Engineering a nanobody against a WbuC cupin domain

The surface covered by this nanobody combined a stretch of beta strand, a helix bearing hydrophobic side chains, and the tail beyond that helix. It belonged to the cupin fold metalloprotein WbuC cupin domain-containing protein of Piscirickettsia. All structures and outcomes here came from computed models of the interface, not from measurements.

Target sequence: MNTVIDQDLLYTLSAQAAALPRKRTHLNFHTDSHAQCHRLLIAIEPGSYVRPHYHADHEKDETLLILKGHLGLLYFDKSGTVTDTFILNPNNIIGTTIPHGQLHSVIALTPGTVFFESKAGPYHPPQPHEIAHFAPAENTPEADSYLQALSQLFDNQHLA

Starting nanobody: QVQLQESGGGLVQAGGSLRLSCTTSGFTYGMVFLSWFRQAPGEEREFVGEIRWSTGRTRYADSVKGRFTISRDNAKNTFYLQMNSLKTEDTAVYYCARGGLAYVGGSFKSVYDPWGQGTQVTVSS

Predicted starting complex, target first:
Amino acid sequence: MNTVIDQDLLYTLSAQAAALPRKRTHLNFHTDSHAQCHRLLIAIEPGSYVRPHYHADHEKDETLLILKGHLGLLYFDKSGTVTDTFILNPNNIIGTTIPHGQLHSVIALTPGTVFFESKAGPYHPPQPHEIAHFAPAENTPEADSYLQALSQLFDNQHLA
Amino acid sequence: QVQLQESGGGLVQAGGSLRLSCTTSGFTYGMVFLSWFRQAPGEEREFVGEIRWSTGRTRYADSVKGRFTISRDNAKNTFYLQMNSLKTEDTAVYYCARGGLAYVGGSFKSVYDPWGQGTQVTVSS
Repeated sequence: MNTVIDQDLLYTLSAQAAALPRKRTHLNFHTDSHAQCHRLLIAIEPGSYVRPHYHADHEKDETLLILKGHLGLLYFDKSGTVTDTFILNPNNIIGTTIPHGQLHSVIALTPGTVFFESKAGPYHPPQPHEIAHFAPAENTPEADSYLQALSQLFDNQHLA
Repeated sequence: QVQLQESGGGLVQAGGSLRLSCTTSGFTYGMVFLSWFRQAPGEEREFVGEIRWSTGRTRYADSVKGRFTISRDNAKNTFYLQMNSLKTEDTAVYYCARGGLAYVGGSFKSVYDPWGQGTQVTVSS
């Protein structure tokens, strides 16, 4: 396995993400879902919808570090109100830790967006209460409209 | 957790100017927007204007457009309402509020929480 994270790897992952219907992909550095420390790259393209969710497990804070592009991070309250927005990019807000229990989603603000993510393992599928039912399910027409509305909250005039 | 504190209110003659401040604490980097409202006795709170955190874009109620300006100082975690050419009709308690966006009926609508305690502005003739 290649242990170097270089520009060629990031471009390859972005190309893979762009070719997929979901418009995102990942590369795991941990051996399998049972590992106690999950570390991965996520390549995400404009048009990829990540349904708002949170992690109830007190051990599963997430740390994100942006490597390429611009990532919009949104926080929600339980009613579905957007309470905070962040633009992550390598030259400004480079990363953050999302606390367990915090409803969030991410969107790619530019093509070629790639970030590093770390959180505790082992992996468990999301529980129904961890998925934001105020937001549409993936792969629905409502999700397309919702993603467009979320993207408009970031006004691309400040992407540098 | 987030708290807002207005200051800078007072008594001023018509045609004069005041600058109000809204200092934030317990904040995050990602506040969506901050809005100014006012409320005269016996009236409902009236929108005055707002500033979008990420872009710095502003908008104003028609009644104050061209006379009031909102700005921010991120280093001081403070937002300002510069009020020029004041009229007696501008007499009110002025509030700042942290704004969020609720998705209702297929679109995002502004909601406000928390509110500051307010600062009195009195414009004399």

Residues were numbered sequentially along each chain, without an antibody numbering scheme. In the starting model, the binder's CDR3 bridged strand and helix. Its R98 formed a salt bridge with target D84 and a hydrogen bond to the backbone of target T83, while its Y103 and F108 lay against the helix. In CDR1, Y29 and V32 rested on the strand. In CDR2, T55 and R57 reached target H158 and D155, respectively.

The first mutant carried L101A, and its predicted engagement with the target intensified. At this CDR3 position, alanine kept both the backbone hydrogen bond with target V82 and the contact with target L153, so neither required leucine's bulk. Elsewhere, binder F33, R52 and R57 gained contacts with target L159, Q157 and N156, respectively, although binder T55 no longer lay against target H158. The smaller side chain may have let the tail settle more comfortably against the nanobody. This mutant became the current lead.

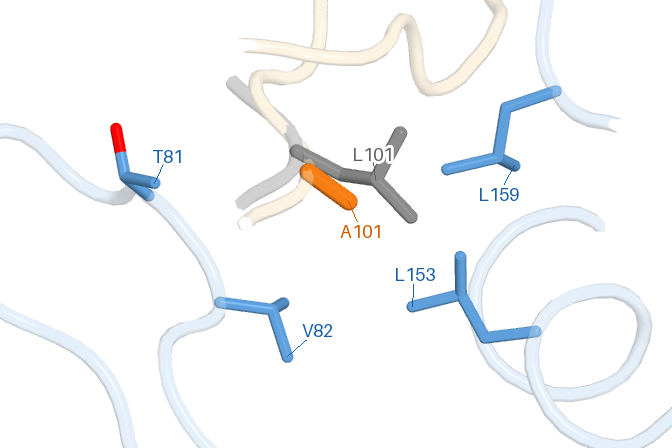
L101A is shown with the old side chain in gray, the new one in orange, and target T81, V82, L153 and L159 in blue. Dashes in these pictures mark polar contacts in a single prediction; the text follows the consensus of the predictions, so the two can differ.

Mutant F33L, evaluated against the target, showed a loss in predicted affinity. The CDR1 phenylalanine had rested against target L159, whereas leucine only grazed target T83. The nanobody shifted, drawing its V32 away from target V82 and T83 and breaking a hydrogen bond from its R52 to the backbone of target L153. Even an exchange between hydrophobic residues could thus disturb contacts in two loops. The change was dropped.

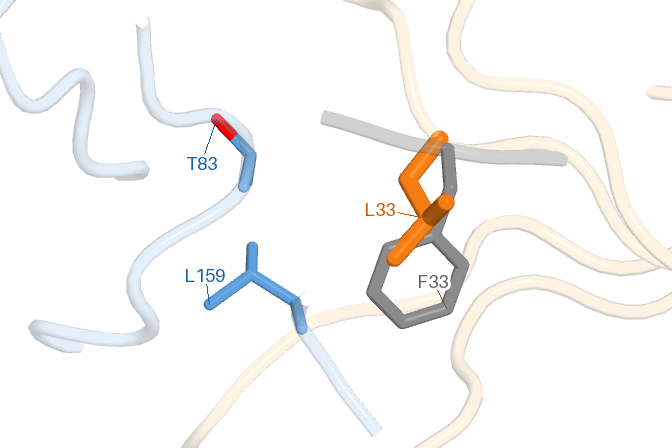
F33L appears with target T83 and L159, the old binder overlaid on the new pose.

The binder bearing Y29R and A101L was predicted to perform like the current lead. Arginine only brushed target F86, against which the tyrosine ring had rested, and leucine made the same contacts as alanine. Binder F33 and R59 lost packing against the tail, but binder T28 gained a hydrogen bond to target D84 and binder V111 met target T81. These gains and losses may have balanced, and neither change was kept.

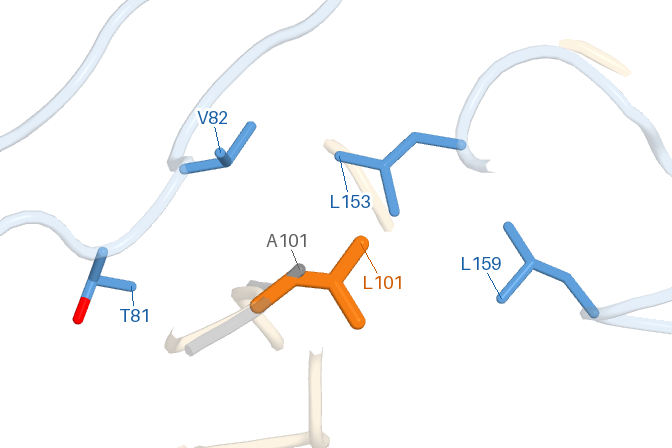
A101L is drawn beside target T81, V82, L153 and L159.

With T55Y and S110T, modelled engagement with the target faded. In CDR2, tyrosine reached target F86, where threonine had only skimmed target F154 and N156. In CDR3, the new threonine formed a hydrogen bond to the backbone of target L159, which serine had scarcely reached. However, binder V32 again lost its seat on target V82 and T83, perhaps outweighing both additions. The current lead stood.

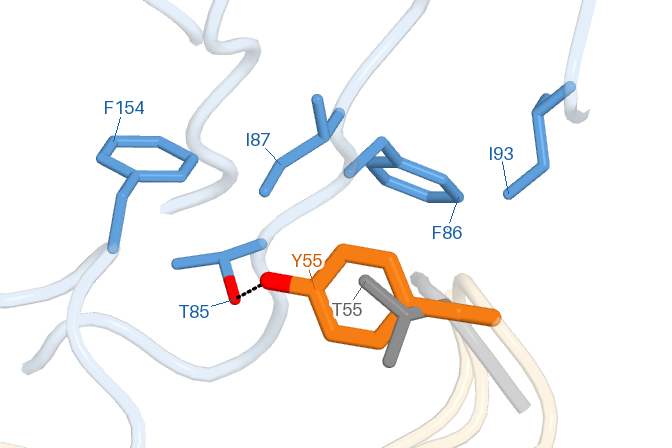
T55Y appears with target T85, F86, I87, I93 and F154, the old binder overlaid on the new pose.

The mutant combining R98F and Y103N showed a large loss in computed affinity. The model could not place it reliably, so only the former contacts offered clues. Phenylalanine could not reproduce arginine's salt bridge with target D84 or its side-chain hydrogen bond, and asparagine lacked the ring that had covered target Y146 and A149. Either CDR3 change could have been responsible, and both were discarded.

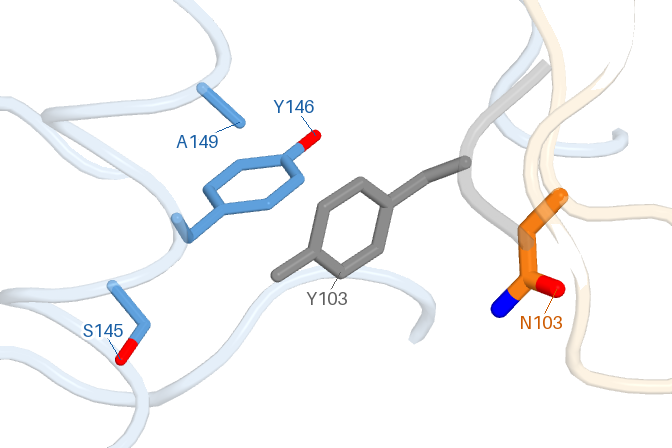
Y103N appears near target S145, Y146 and A149, the mutant overlaid on the earlier design's pose.

The binder bearing A101V was predicted to underperform the current lead. Valine retained alanine's contacts and added packing against target V82, but binder F33 parted from target L159 and binder F108 from target Y146. A side chain branching so close to the backbone may have crowded the junction of strand and helix. Alanine stayed.

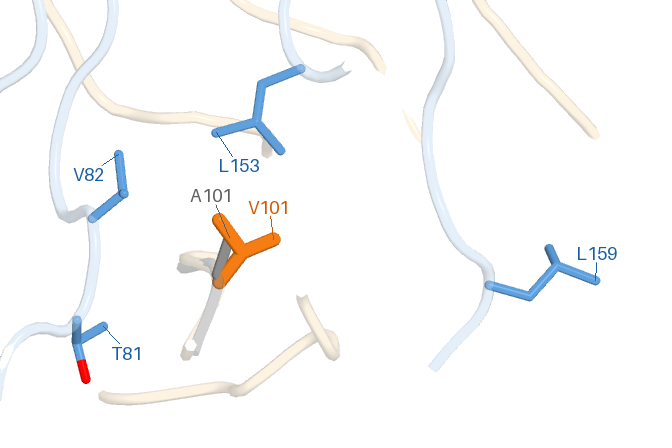
A101V is shown among target T81, V82, L153 and L159.

With G30A and R59Q, predicted engagement remained steady. In CDR1, glycine's backbone hydrogen bond with target T85 gave way to a contact between alanine and target F86, apparently an even trade. In CDR2, glutamine preserved arginine's hydrogen bonding and packing with target H158, suggesting that this contact needed no positive charge. Neither change was carried forward.

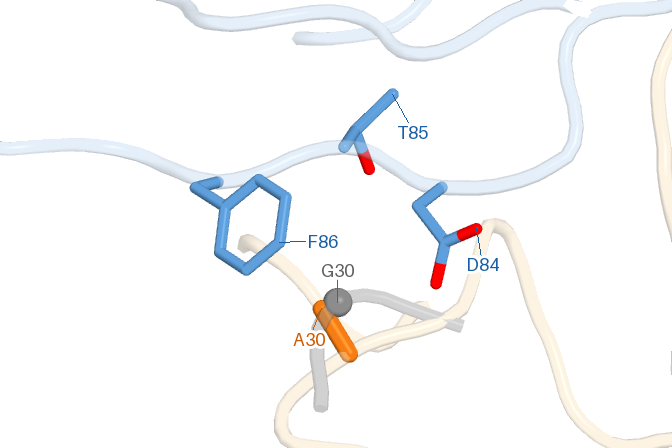
G30A is drawn with target D84, T85 and F86.

The mutant combining G100T and A102V showed a gain in predicted affinity. The small glycine and alanine flanking binder A101 had hardly reached the strand, whereas threonine and valine both settled against target T81. Binder Y29 also gained contact with target D84, while binder A101 lost its contact with target L153. Beta-branched residues tend to suit an extended backbone, so these may have supported the pairing with the strand as well as adding surface. Their separate contributions were unknown, and both entered the current lead.

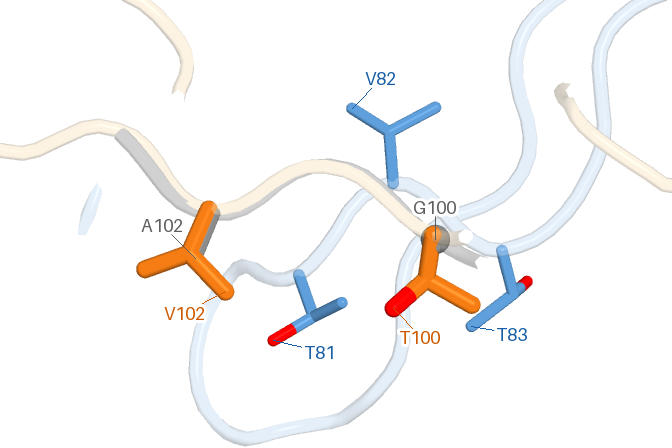
G100T and A102V are shown alongside target T81, V82 and T83.

The binder bearing Y29R and A101L on this new background was predicted to underperform the current lead. Tyrosine had by now spread across target Y75, D84 and P99, and arginine kept only Y75. Leucine reached target L153, but binder F33 and R52 lost contacts with the tail, and binder S54 left target T85. A previously neutral pair had become costly, possibly because the tyrosine now had more to lose. Both changes were set aside.

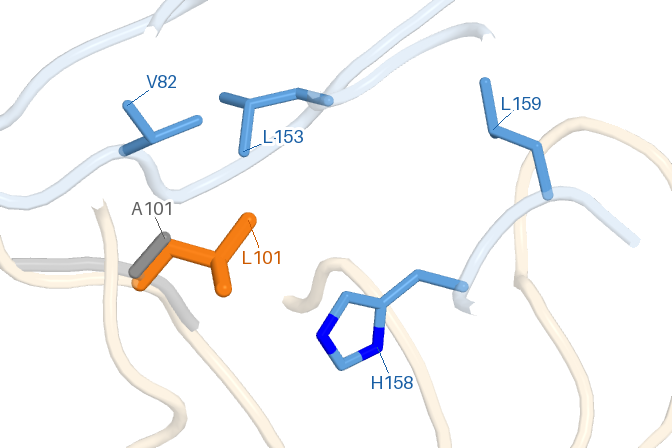
A101L appears with target V82, L153, H158 and L159.

When Y29R was paired with A101F, modelled engagement weakened. Arginine lay against target F86 in place of the tyrosine's partners. Phenylalanine kept the backbone bond and pressed against target V82 and L153, yet binder V32 lost target V82, and binder F33 and R52 again gave up tail contacts. The ring may have displaced its neighbours, although its effect could not be separated from the arginine's. The current lead was retained.

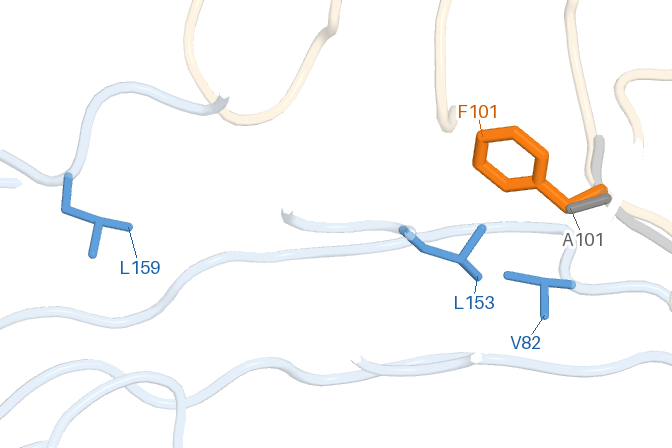
A101F is drawn beside target V82, L153 and L159.

Mutant F108H, assessed against the target, showed a large loss in predicted affinity. Phenylalanine had occupied a hydrophobic patch formed by target V82, Y146, A149, L150 and L153, and with histidine no dependable binding arrangement emerged. Histidine is also aromatic, but its smaller, polar ring is costly to bury without hydrogen-bonding partners. This single change pointed to binder F108 as a hydrophobic anchor, and phenylalanine was kept.

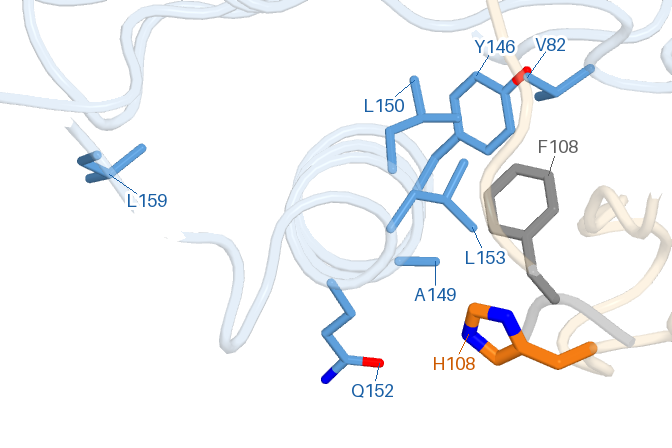
F108H is shown with target V82, Y146, A149, L150, Q152, L153 and L159.

The binder bearing R52N and Y103R was predicted to fall far short of the current lead, and its position on the target was uncertain. In CDR2, R52 had donated hydrogen bonds to the backbone of target Q152, L153, D155 and Q157, a span probably beyond asparagine's reach. Y103R put a flexible, charged side chain where a ring had covered target Y146 and A149. The damage could not be assigned to either change alone, and neither was adopted.

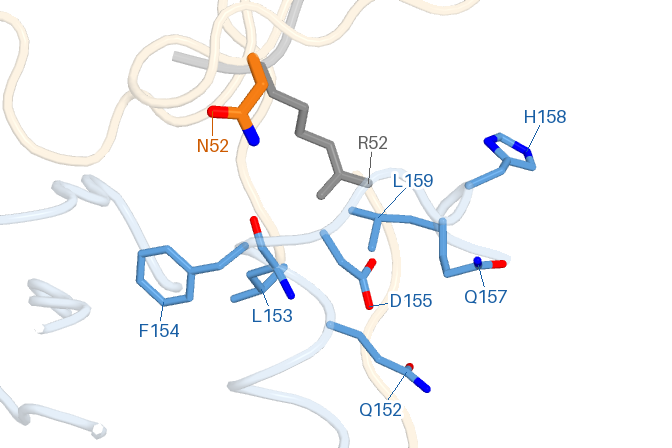
R52N appears beside target Q152 through L159, the mutant overlaid on the earlier design's pose.

With G30S and A101F, computed engagement faded sharply. Serine preserved glycine's backbone hydrogen bond, by then made to target D84, and phenylalanine again met target V82 and L153. Binder Y29 lost target D84, and binder R52 lost its bonds to target D155 and Q157. Crowding at binder position 101 was again plausible, but the contacts did not explain the size of the drop. The pair was rejected.

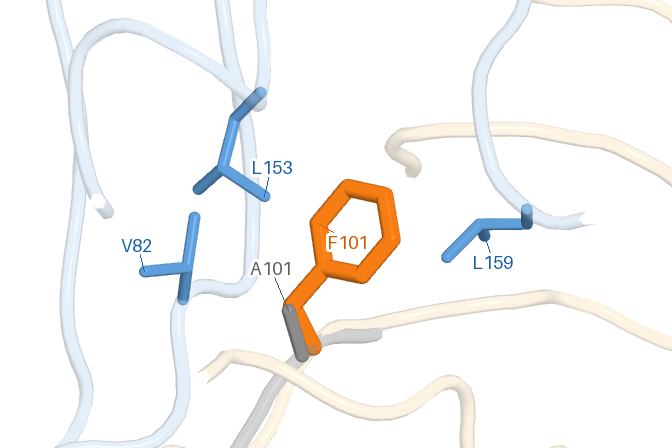
A101F is shown next to target V82, L153 and L159.

Mutant V32T showed a loss in modelled affinity. Valine had fitted against target V82, T83 and D84, whereas threonine made only glancing contact along the strand, and binder S54 slipped from target T85. Because the two side chains are similar in shape, the likely cost was a hydroxyl where a nonpolar methyl group fitted better. Valine remained.

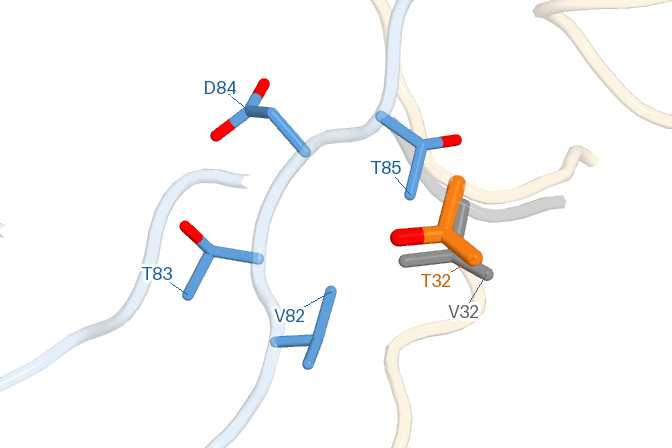
V32T is drawn with target V82, T83, D84 and T85.

The binder bearing F33Q and T100K was predicted to outperform the current lead. Glutamine gave up the contact with target L159 and found no stable partner, while lysine's long side chain lay across target T83 as well as T81. Binder M31 gained a backbone hydrogen bond with target T85, and binder A101 regained target L153. In exchange, binder V32 lost target D84, and binder R52 and R59 lost hydrogen bonds to target D155 and H158, respectively. A closer fit along the strand may have outweighed a looser hold on the tail, though neither change could be credited alone. This mutant became the current lead.

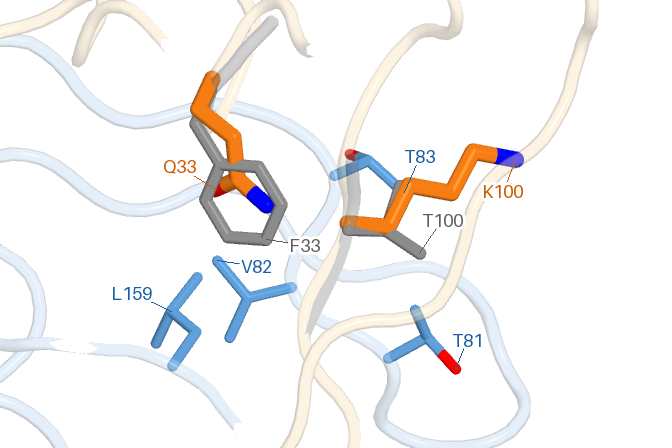
T100K and F33Q appear with target T81, V82, T83 and L159.

The G99S mutant's predicted engagement with the target declined. This CDR3 glycine had only grazed target T83, and serine made no lasting contact. Binder M31 lost its backbone pairing with target T85, and binder V32 and S54 lost target V82 and T85, respectively. Glycine may have allowed a loop shape or close internal fit that serine could not match, and it was retained.

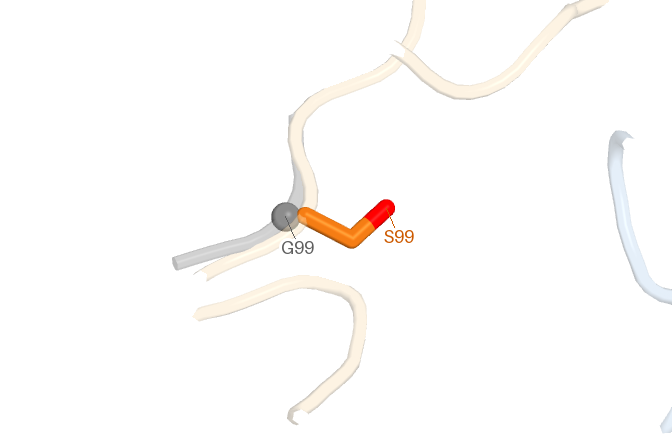
G99S is shown with no target residue near enough to be drawn.

The best design overall was therefore the mutant that introduced F33Q and T100K. It differed from the starting nanobody by F33Q, G100K, L101A and A102V, and was predicted to bind far better, with a confidently modelled interface.

Final nanobody: QVQLQESGGGLVQAGGSLRLSCTTSGFTYGMVQLSWFRQAPGEEREFVGEIRWSTGRTRYADSVKGRFTISRDNAKNTFYLQMNSLKTEDTAVYYCARGKAVYVGGSFKSVYDPWGQGTQVTVSS

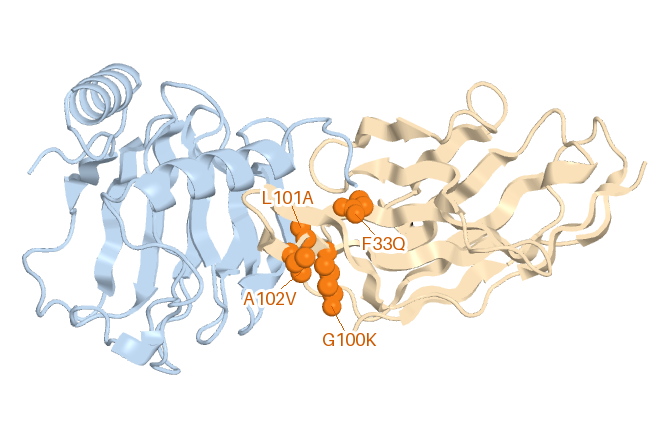
The whole final complex is shown with the target in pale blue, the binder in pale orange, and side chains that differ from the start as orange spheres.

Taken together, the predictions favored a binder that followed the target's strand while covering the adjacent helix. On the helix, that meant a nonpolar ring at binder F108, with Y103 beside it. On the strand, it meant backbone hydrogen bonds from binder G30, M31 and A101, a nonpolar V32, the broad ring of Y29, and a positively charged R98 opposite target D84, with the binder's small S54 lying against target T85 through I87. The evidence for binder Y29, R52, R98 and Y103 was less direct, since each was changed only as part of a pair.

Within CDR3, the models favored glycine at 99 and a small alanine at 101, flanked by lysine and valine reaching target T81. They disfavored polar replacements at binder positions 32 and 108, and bulk at 101 never improved on alanine. Some tail contacts could be given up when the fit along the strand improved, whereas mutants that pulled binder V32 away from target V82 were consistently predicted to bind less well.